# Mutating an antibody Fv against translation initiation factor IF-3

Target, translation initiation factor IF-3 (possibly a single domain; residues unprefixed): MKSIIANNEITAKTVRLVTEGASEVMAISKALTLAENQGLDLVVIGAGDEPAVKITDLNKYKYELKQAEKASLKKQRQNAVSIKEIQFNFGTQEHDLQIKAKSAEKFLDEGKHVHIVMKTSGRGTNASVIQANINAMESFVNRLGNVSYVQKVEFQGKKVTCTVKVK

Starting Fv (H: heavy, L: light, each numbered sequentially): VH: EVQLLESGGGLVQPGGSLRLSCAASGFTFSYYDMSWVRQAPGKGLELVSDIMSEAFSYATYYSDSVKDRFTISRDDSKNTLYLQMNSLRAEDTAVYYCTVFYGVYSFYWGQGTLVTVSS VL: DIQLTQSPSSLSASVGDRVTITCRASQSLGSYRDRSFHWYQQKPGKAPKLLIYRNDDLASGVPSRFSGSGSGTDFTLTISSLQPEDFATYYCQHYSWNTRTFGGGTKVEIK

Predicted starting complex, target first:
Amino acid sequence: MKSIIANNEITAKTVRLVTEGASEVMAISKALTLAENQGLDLVVIGAGDEPAVKITDLNKYKYELKQAEKASLKKQRQNAVSIKEIQFNFGTQEHDLQIKAKSAEKFLDEGKHVHIVMKTSGRGTNASVIQANINAMESFVNRLGNVSYVQKVEFQGKKVTCTVKVK
Amino acid sequence: EVQLLESGGGLVQPGGSLRLSCAASGFTFSYYDMSWVRQAPGKGLELVSDIMSEAFSYATYYSDSVKDRFTISRDDSKNTLYLQMNSLRAEDTAVYYCTVFYGVYSFYWGQGTLVTVSS
Amino acid sequence: DIQLTQSPSSLSASVGDRVTITCRASQSLGSYRDRSFHWYQQKPGKAPKLLIYRNDDLASGVPSRFSGSGSGTDFTLTISSLQPEDFATYYCQHYSWNTRTFGGGTKVEIK
Repeated sequence: MKSIIANNEITAKTVRLVTEGASEVMAISKALTLAENQGLDLVVIGAGDEPAVKITDLNKYKYELKQAEKASLKKQRQNAVSIKEIQFNFGTQEHDLQIKAKSAEKFLDEGKHVHIVMKTSGRGTNASVIQANINAMESFVNRLGNVSYVQKVEFQGKKVTCTVKVK
Repeated sequence: EVQLLESGGGLVQPGGSLRLSCAASGFTFSYYDMSWVRQAPGKGLELVSDIMSEAFSYATYYSDSVKDRFTISRDDSKNTLYLQMNSLRAEDTAVYYCTVFYGVYSFYWGQGTLVTVSS
Repeated sequence: DIQLTQSPSSLSASVGDRVTITCRASQSLGSYRDRSFHWYQQKPGKAPKLLIYRNDDLASGVPSRFSGSGSGTDFTLTISSLQPEDFATYYCQHYSWNTRTFGGGTKVEIK
């Protein structure tokens, strides 16, 4: 199950509260109070120094995130394009990274999409840790060269994922 | 605002050594890969060296022109990138830029520091 | 190592002209899908500024008159209508796990 940052786990002093069609930057205490007044949770949905948050039921959000992941993977299979996965950890040594990069490049050369999974640093799930893991994935993708995202980089607690194809 | 400030350039004789520093601010330095790029007077740009973040165990790359003579390093606690340059040659004369590969869309560059290798 | 040849090395053009700069890779890379080309603008006394990344994506804040394209070993930067502020030297760069090579530059001057 993915680690999700919610409620008192949020360490930022200000957050961007996202509602339907709008967002507002406010103090974390105000956002928490708004969520509490609705009997709901404050959940991080985007990284940054002012994390994007929304007010929702935490258990419902966890369920919806899992269902969205399942639907995304099913849709990728139904597109009739072969998808290959490569996986590595935060902190992977240069030699092993080069092996993973060569595998990704080979699959891309074969016209396949590449689903990239990085296991996270394991240092918690606050906004700064989320950003560090996203930046690491973006660094890997930038070095693959002429690719585009089929699935943008997403933090999923214990892992960060994306899917790329030849542009 | 991302800022990169290079220092340590100057005049040095062939065979000498010099250490460049780059002070970084405006971003969480430890998250990002860093590079040195140089530009000889009236010439184009040349990548000198890369160093990756902790996420990739600080893996390094050197261009063939500087391999075994230059050493890139970083101190994440001081937000500082270094380039140790040994066995300097006249062809190492250049402006040296510190750069950060920041996200997918941005290379930020410092203003550069001039290294002149001359008798 | 891959070598990049930019052409022309310099050009003169008038405000409003369409300008095209070419960057050619010296050799097949085996797999052409690894070709990631960036374009930079450098004004005298200033650090380079990213214009185009990954062949044809505009960097943030870059005017739409700049565009990139390419296939095979040949890649181009196009300025659709040259403006006075576009006087600069332009560099292509190939960036991947194994290569990090700049082209020799193209200086753009106004007539």

All structures and binding outcomes here were computed from models of the complex rather than measured.

## 1. H:F56A

H:F56, in CDR-H2, rested against target residues F88, L97 and A136. The alanine mutant scored far below the starting design. It had no reliable binding pose, probably because a methyl group cannot fill the hydrophobic patch that the ring covered.

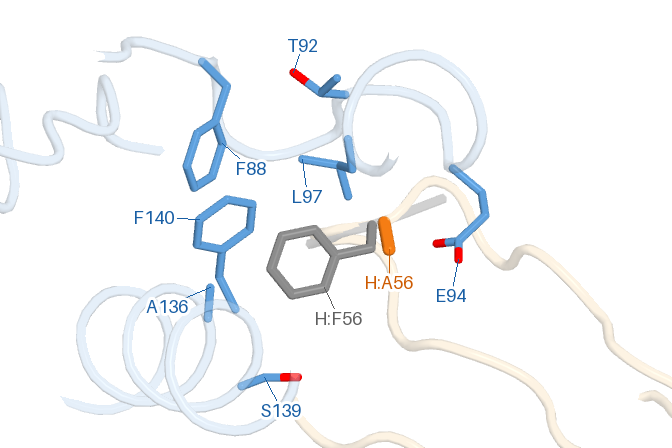
H:F56A near F88, L97 and A136, with the old side chain gray, the new one orange and target residues blue. Dashes in these pictures mark polar contacts in a single prediction; the text counts only contacts that most of the models share.

## 2. H:Y102F + H:V104N + L:R33Q

In CDR-H3, H:Y102 had no consistent partner and H:V104 touched N142, while L:R33 in CDR-L1 lay against D109. Predicted affinity was higher, and this mutant became the running best.

L:Q33 hydrogen-bonded to E105, whereas H:F102 and H:N104 only grazed N135 and E138, respectively. Nearby, H:Y105 gained a hydrogen bond to N142 and L:Y32 reached E105. The loops may have settled into a better fit, but no single mutation can be credited.

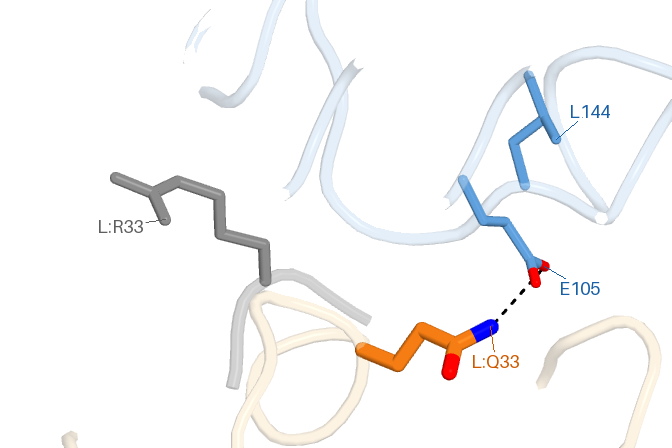
L:R33Q near E105 and L144, with the old binder overlaid on the new pose.

## 3. L:Y32V

L:Y32 spread across E105, L108, D109, V147 and V166 and hydrogen-bonded to the L144 backbone. Valine was predicted to destabilize the complex severely. It kept L108, touched G145 and made backbone hydrogen bonds to D109 and N146, but these apparently could not replace the reach of tyrosine's ring and hydroxyl.

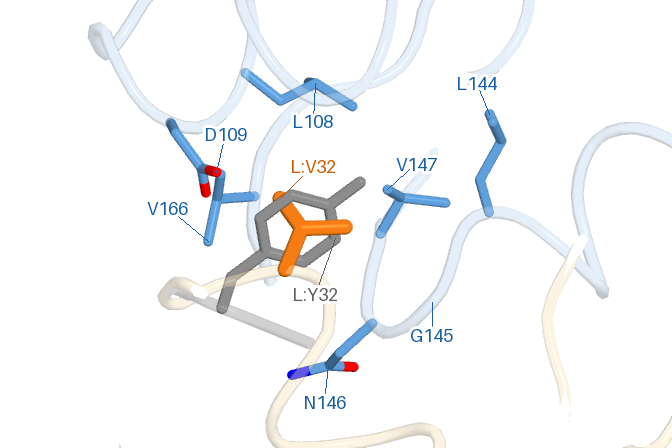
L:Y32V beside L108, D109, L144 and V166.

## 4. H:Y32K + H:D50E + H:G103L

H:Y32 touched N135, H:D50 formed a salt bridge with R143, and the H:G103 backbone hydrogen-bonded to N135. By the model, the mutant was far less likely to bind. No dependable pose emerged. Losing a ring, lengthening the acid or crowding the glycine site could each have contributed.

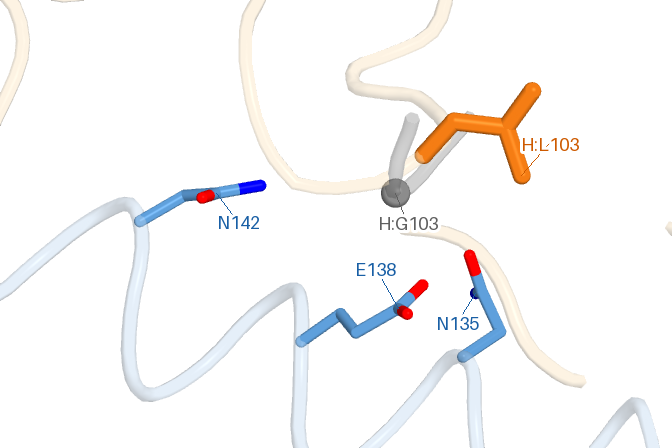
H:G103L near N135, E138 and N142, with the mutant overlaid on the earlier pose.

## 5. H:G103Y

This mutation changed only the CDR-H3 glycine whose backbone bonded to N135. It scored far below the running best, and its placement on the target was uncertain. The loop may need glycine's flexibility or lack room for a large side chain.

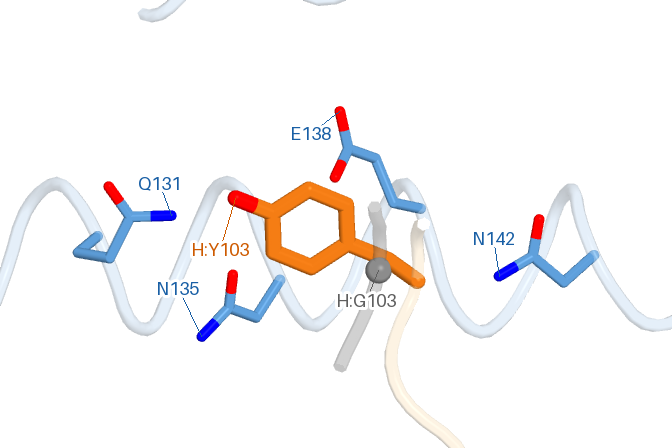
H:G103Y beside Q131, N135, E138 and N142.

## 6. H:Y31Q

H:Y31, in CDR-H1, lay against S128 and A132, with its backbone bonded to N135. Predicted affinity was about the same, so the mutation was not carried forward. Glutamine contacted Q131 and A132 and hydrogen-bonded to N135 and the S128 backbone. This largely polar patch seemed to accept a long, neutral hydrogen-bonding side chain in place of a ring.

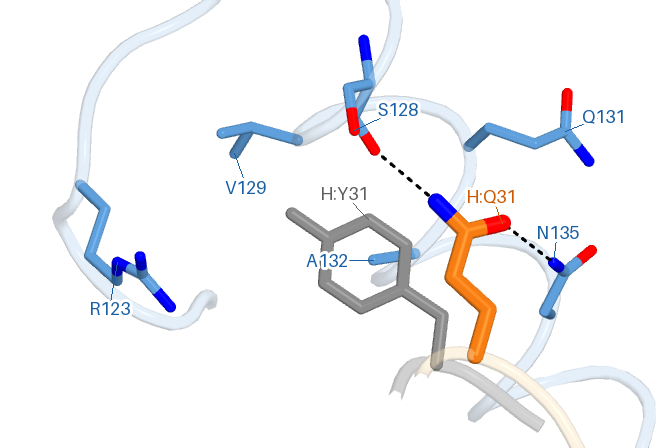
H:Y31Q alongside S128, Q131, A132 and N135.

## 7. H:F56Y

H:F56 sat among F88, L97, A136 and F140, and tyrosine added just a hydroxyl. Predicted affinity was far lower. The model found no convincing pose, suggesting that this nonpolar pocket offered the hydroxyl too little space or no hydrogen-bond partner.

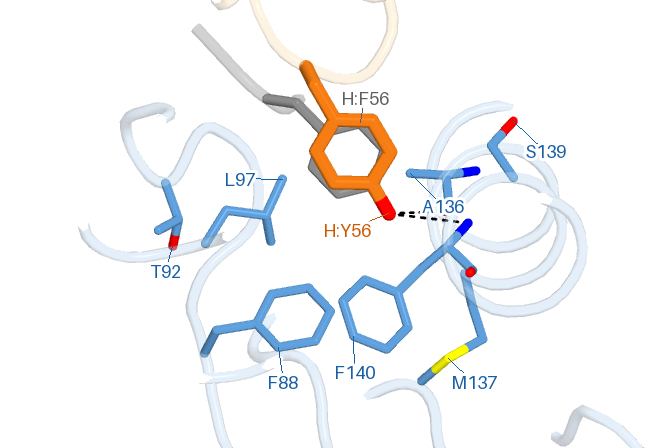
H:F56Y among F88, L97, A136 and F140.

## 8. H:D50T

H:D50, in CDR-H2, paired with the positive charge of R143. Threonine was predicted to destabilize the complex greatly. It made no lasting target contact, and the hydrogen bond from H:D33 to S139 also disappeared. Removing the charge probably loosened the network around R143.

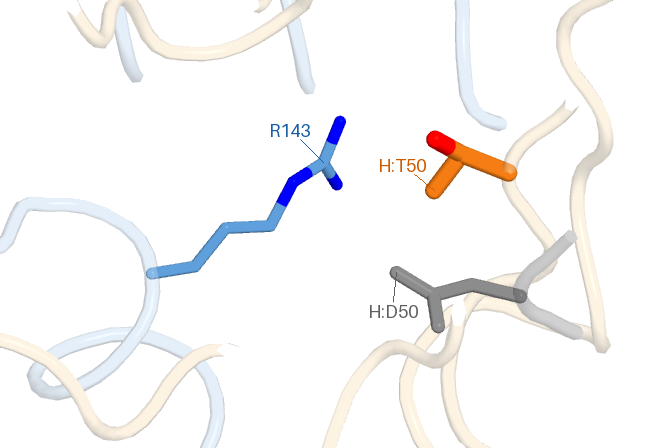
H:D50T next to R143.

## 9. H:D50Q + L:S96W + L:R100D

All three sites bordered R143: H:D50 formed a salt bridge, L:S96 brushed it, and L:R100 held a like charge nearby. The mutant scored far below the running best and could not be placed with confidence. Reversing the charge at L:R100 might look helpful, but the lost aspartate or bulky tryptophan may have outweighed any benefit, and the reversal was never tested alone.

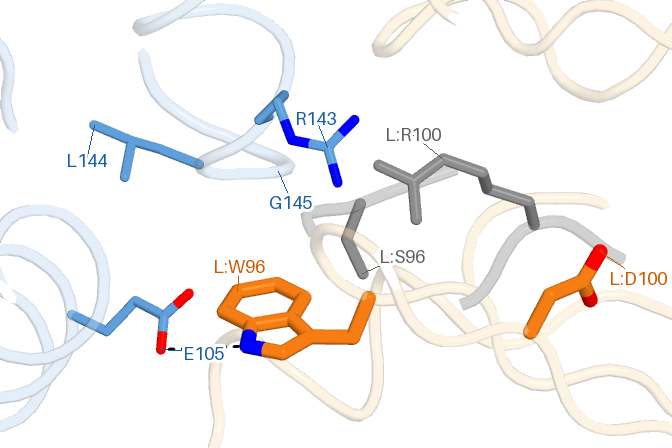
L:S96W + L:R100D near E105, R143 and L144.

## 10. L:D56W

L:D56, in CDR-L2, formed a salt bridge with K167. With tryptophan there, the Fv was far less likely to bind, by the model. Its pose was unresolved, plausibly because a large neutral ring replaced the lysine's small, charged partner.

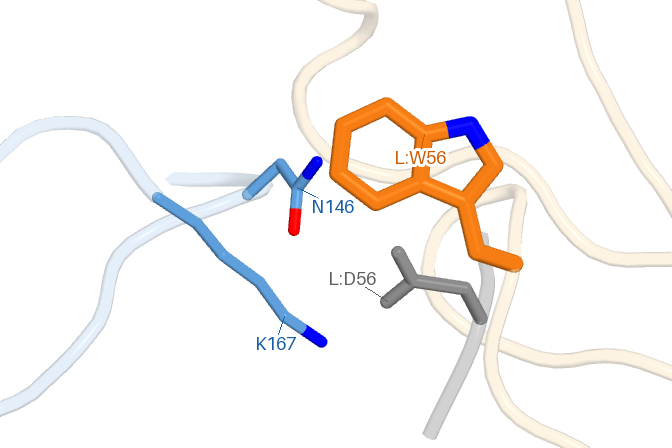
L:D56W beside N146 and K167.

## 11. L:S31G

L:S31, in CDR-L1, made only glancing contact with D109. Glycine was predicted to stabilize the complex, and this mutant became the running best.

The contact with D109 stayed marginal, but L:Y32 now touched L144, L:Q33 bonded to the L144 backbone, and L:R54 met K167. Hydrogen bonds from H:Y105 to N142 and L:Y95 to R143 were lost. Glycine's backbone freedom may have let its neighbors sit more snugly.

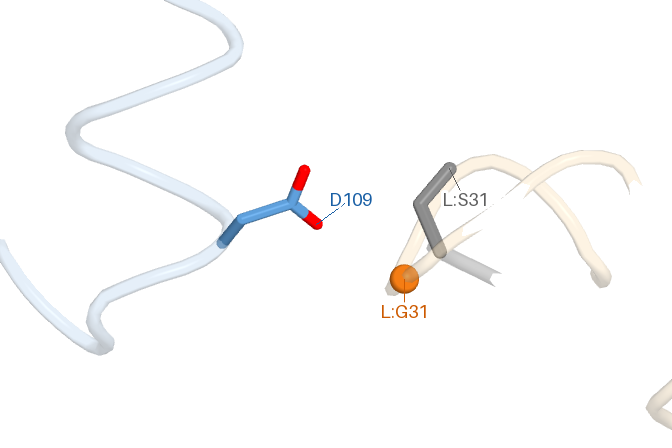
L:S31G next to D109.

## 12. H:Y31D + H:M52L + L:Y32V

H:Y31 hydrogen-bonded to S128 and lay along Q131, A132 and N135. H:M52 leaned on R143, and L:Y32 covered the patch around L108 and L144. Predicted affinity was lower than for the running best.

H:D31 bonded to N135 but lost S128, H:L52 scarcely reached R143, and L:V32 gave up L144, N146 and V147. The shorter side chains likely covered too little surface, consistent with mutant 3.

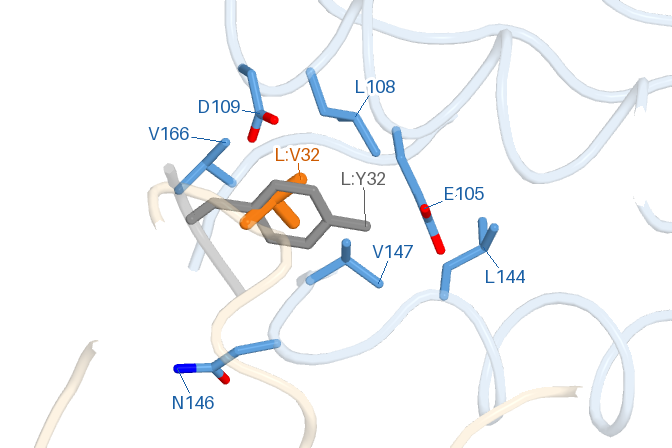
L:Y32V near E105, L108, L144 and V166.

## 13. H:F102Y + H:G103N + L:Y95R

H:F102 and H:G103 skimmed N142, the glycine also grazing E138, while L:Y95 in CDR-L3 rested on R143. The mutant scored far below the running best. H:Y102 had no stable contact, H:N103 just brushed N142, and L:R95 put a positive charge beside R143. Repulsion is a plausible cause, though losing the glycine may also have mattered.

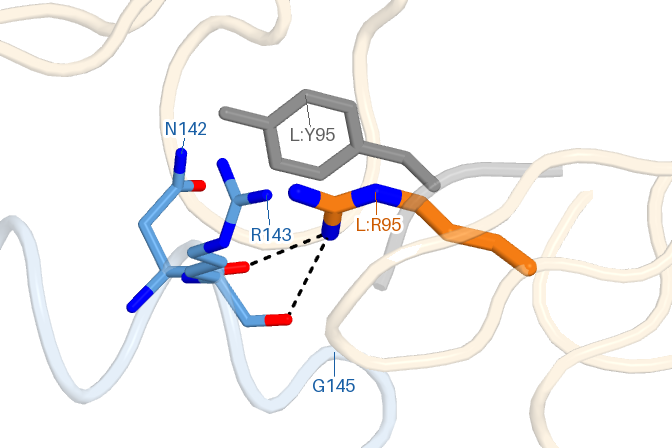
L:Y95R beside N142, R143 and G145.

## 14. H:Y31D + H:D33S + L:Y95F

H:Y31 bonded to S128, H:D33 engaged S139 and formed a salt bridge with R143, and L:Y95 touched the same arginine. By the model, binding became far less likely.

The Fv took a different pose, with H:D31 near the like-charged E20, H:S33 bonded to E64, and L:F95 against K60 and Y63. This suggests that the mutations together weakened its modelled hold on the original site.

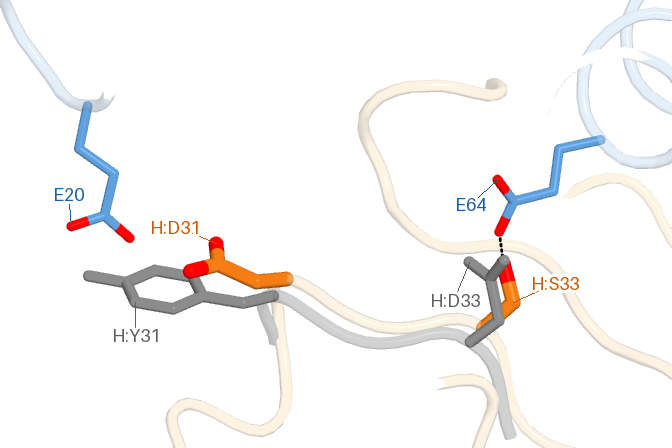
H:Y31D + H:D33S near E20 and E64, with the old binder overlaid on the new pose.

## 15. H:F56P

H:F56 still contacted F88, L97 and A136. Proline was predicted to destabilize the complex heavily, and no trustworthy pose remained. It removed the aromatic ring and may have distorted the loop. Together with alanine and tyrosine, it pointed to a pocket closely matched to phenylalanine.

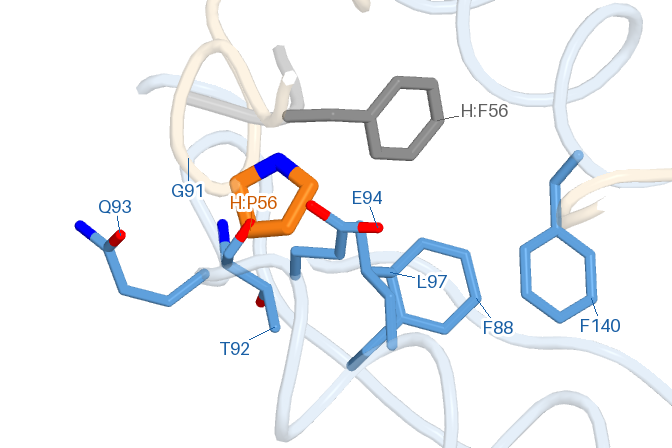
H:F56P near F88, L97 and F140, with the mutant overlaid on the earlier pose.

## 16. H:F102L + L:G31R + L:S96A

The old residues lightly touched N142, D109 and R143, respectively. Predicted affinity was far lower.

H:L102 and L:A96 remained marginal, while L:R31 reached G111. Elsewhere, H:Y31 lost contacts with S128, Q131 and A132 and bonded to N135 and S139. Replacing the glycine may have shifted the Fv, but the contacts do not single out a cause.

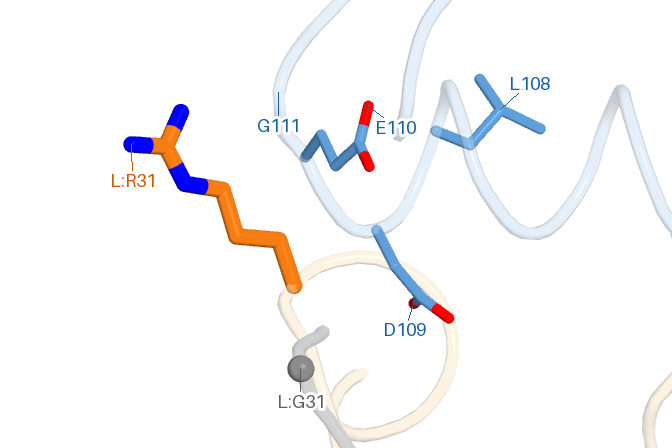
L:G31R near D109 and G111, with the old binder overlaid on the new pose.

## The final design and what the target wants

Mutant 11 was the overall best, carrying H:Y102F + H:V104N + L:S31G + L:R33Q. It scored far above the starting design, and its interface was confidently predicted.

Final sequence: VH: EVQLLESGGGLVQPGGSLRLSCAASGFTFSYYDMSWVRQAPGKGLELVSDIMSEAFSYATYYSDSVKDRFTISRDDSKNTLYLQMNSLRAEDTAVYYCTVFFGNYSFYWGQGTLVTVSS VL: DIQLTQSPSSLSASVGDRVTITCRASQSLGGYQDRSFHWYQQKPGKAPKLLIYRNDDLASGVPSRFSGSGSGTDFTLTISSLQPEDFATYYCQHYSWNTRTFGGGTKVEIK

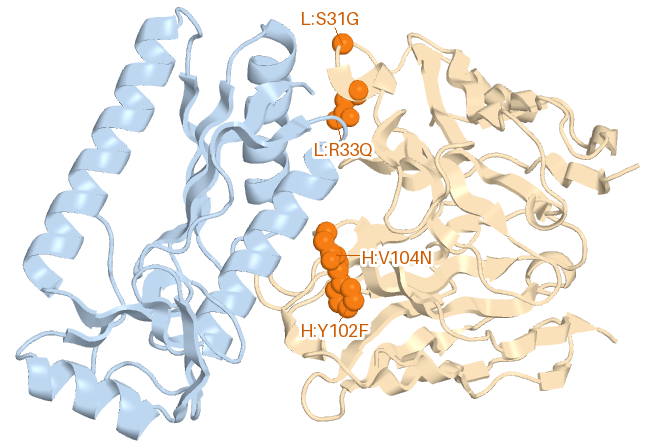
The whole final complex, with the target pale blue, the binder pale orange and side chains that differ from the start as orange spheres.

The predictions favored phenylalanine at H:56 for the F88/L97/A136 pocket and tyrosine at L:32 for the surface around L108 and L144. Around R143, they favored keeping the aspartates H:D33 and H:D50, although only H:D50 was mutated alone and only H:D33 showed a salt bridge in the final model. H:M52, L:Y95 and the never-mutated L:W97 also lay against that arginine, while the acids L:D56 and L:D57 paired with K167.

Glycine was preferred at L:31 and H:103 despite little direct contact. Neutral L:Q33 supplied hydrogen bonds to E105 and L144, and H:31 accepted tyrosine or glutamine. The predictions argued against shrinking the aromatic anchors, adding a hydroxyl at H:56, putting bulk at H:103 or removing the acids facing R143 and K167. Less certainly, they also disfavored more positive charge beside R143.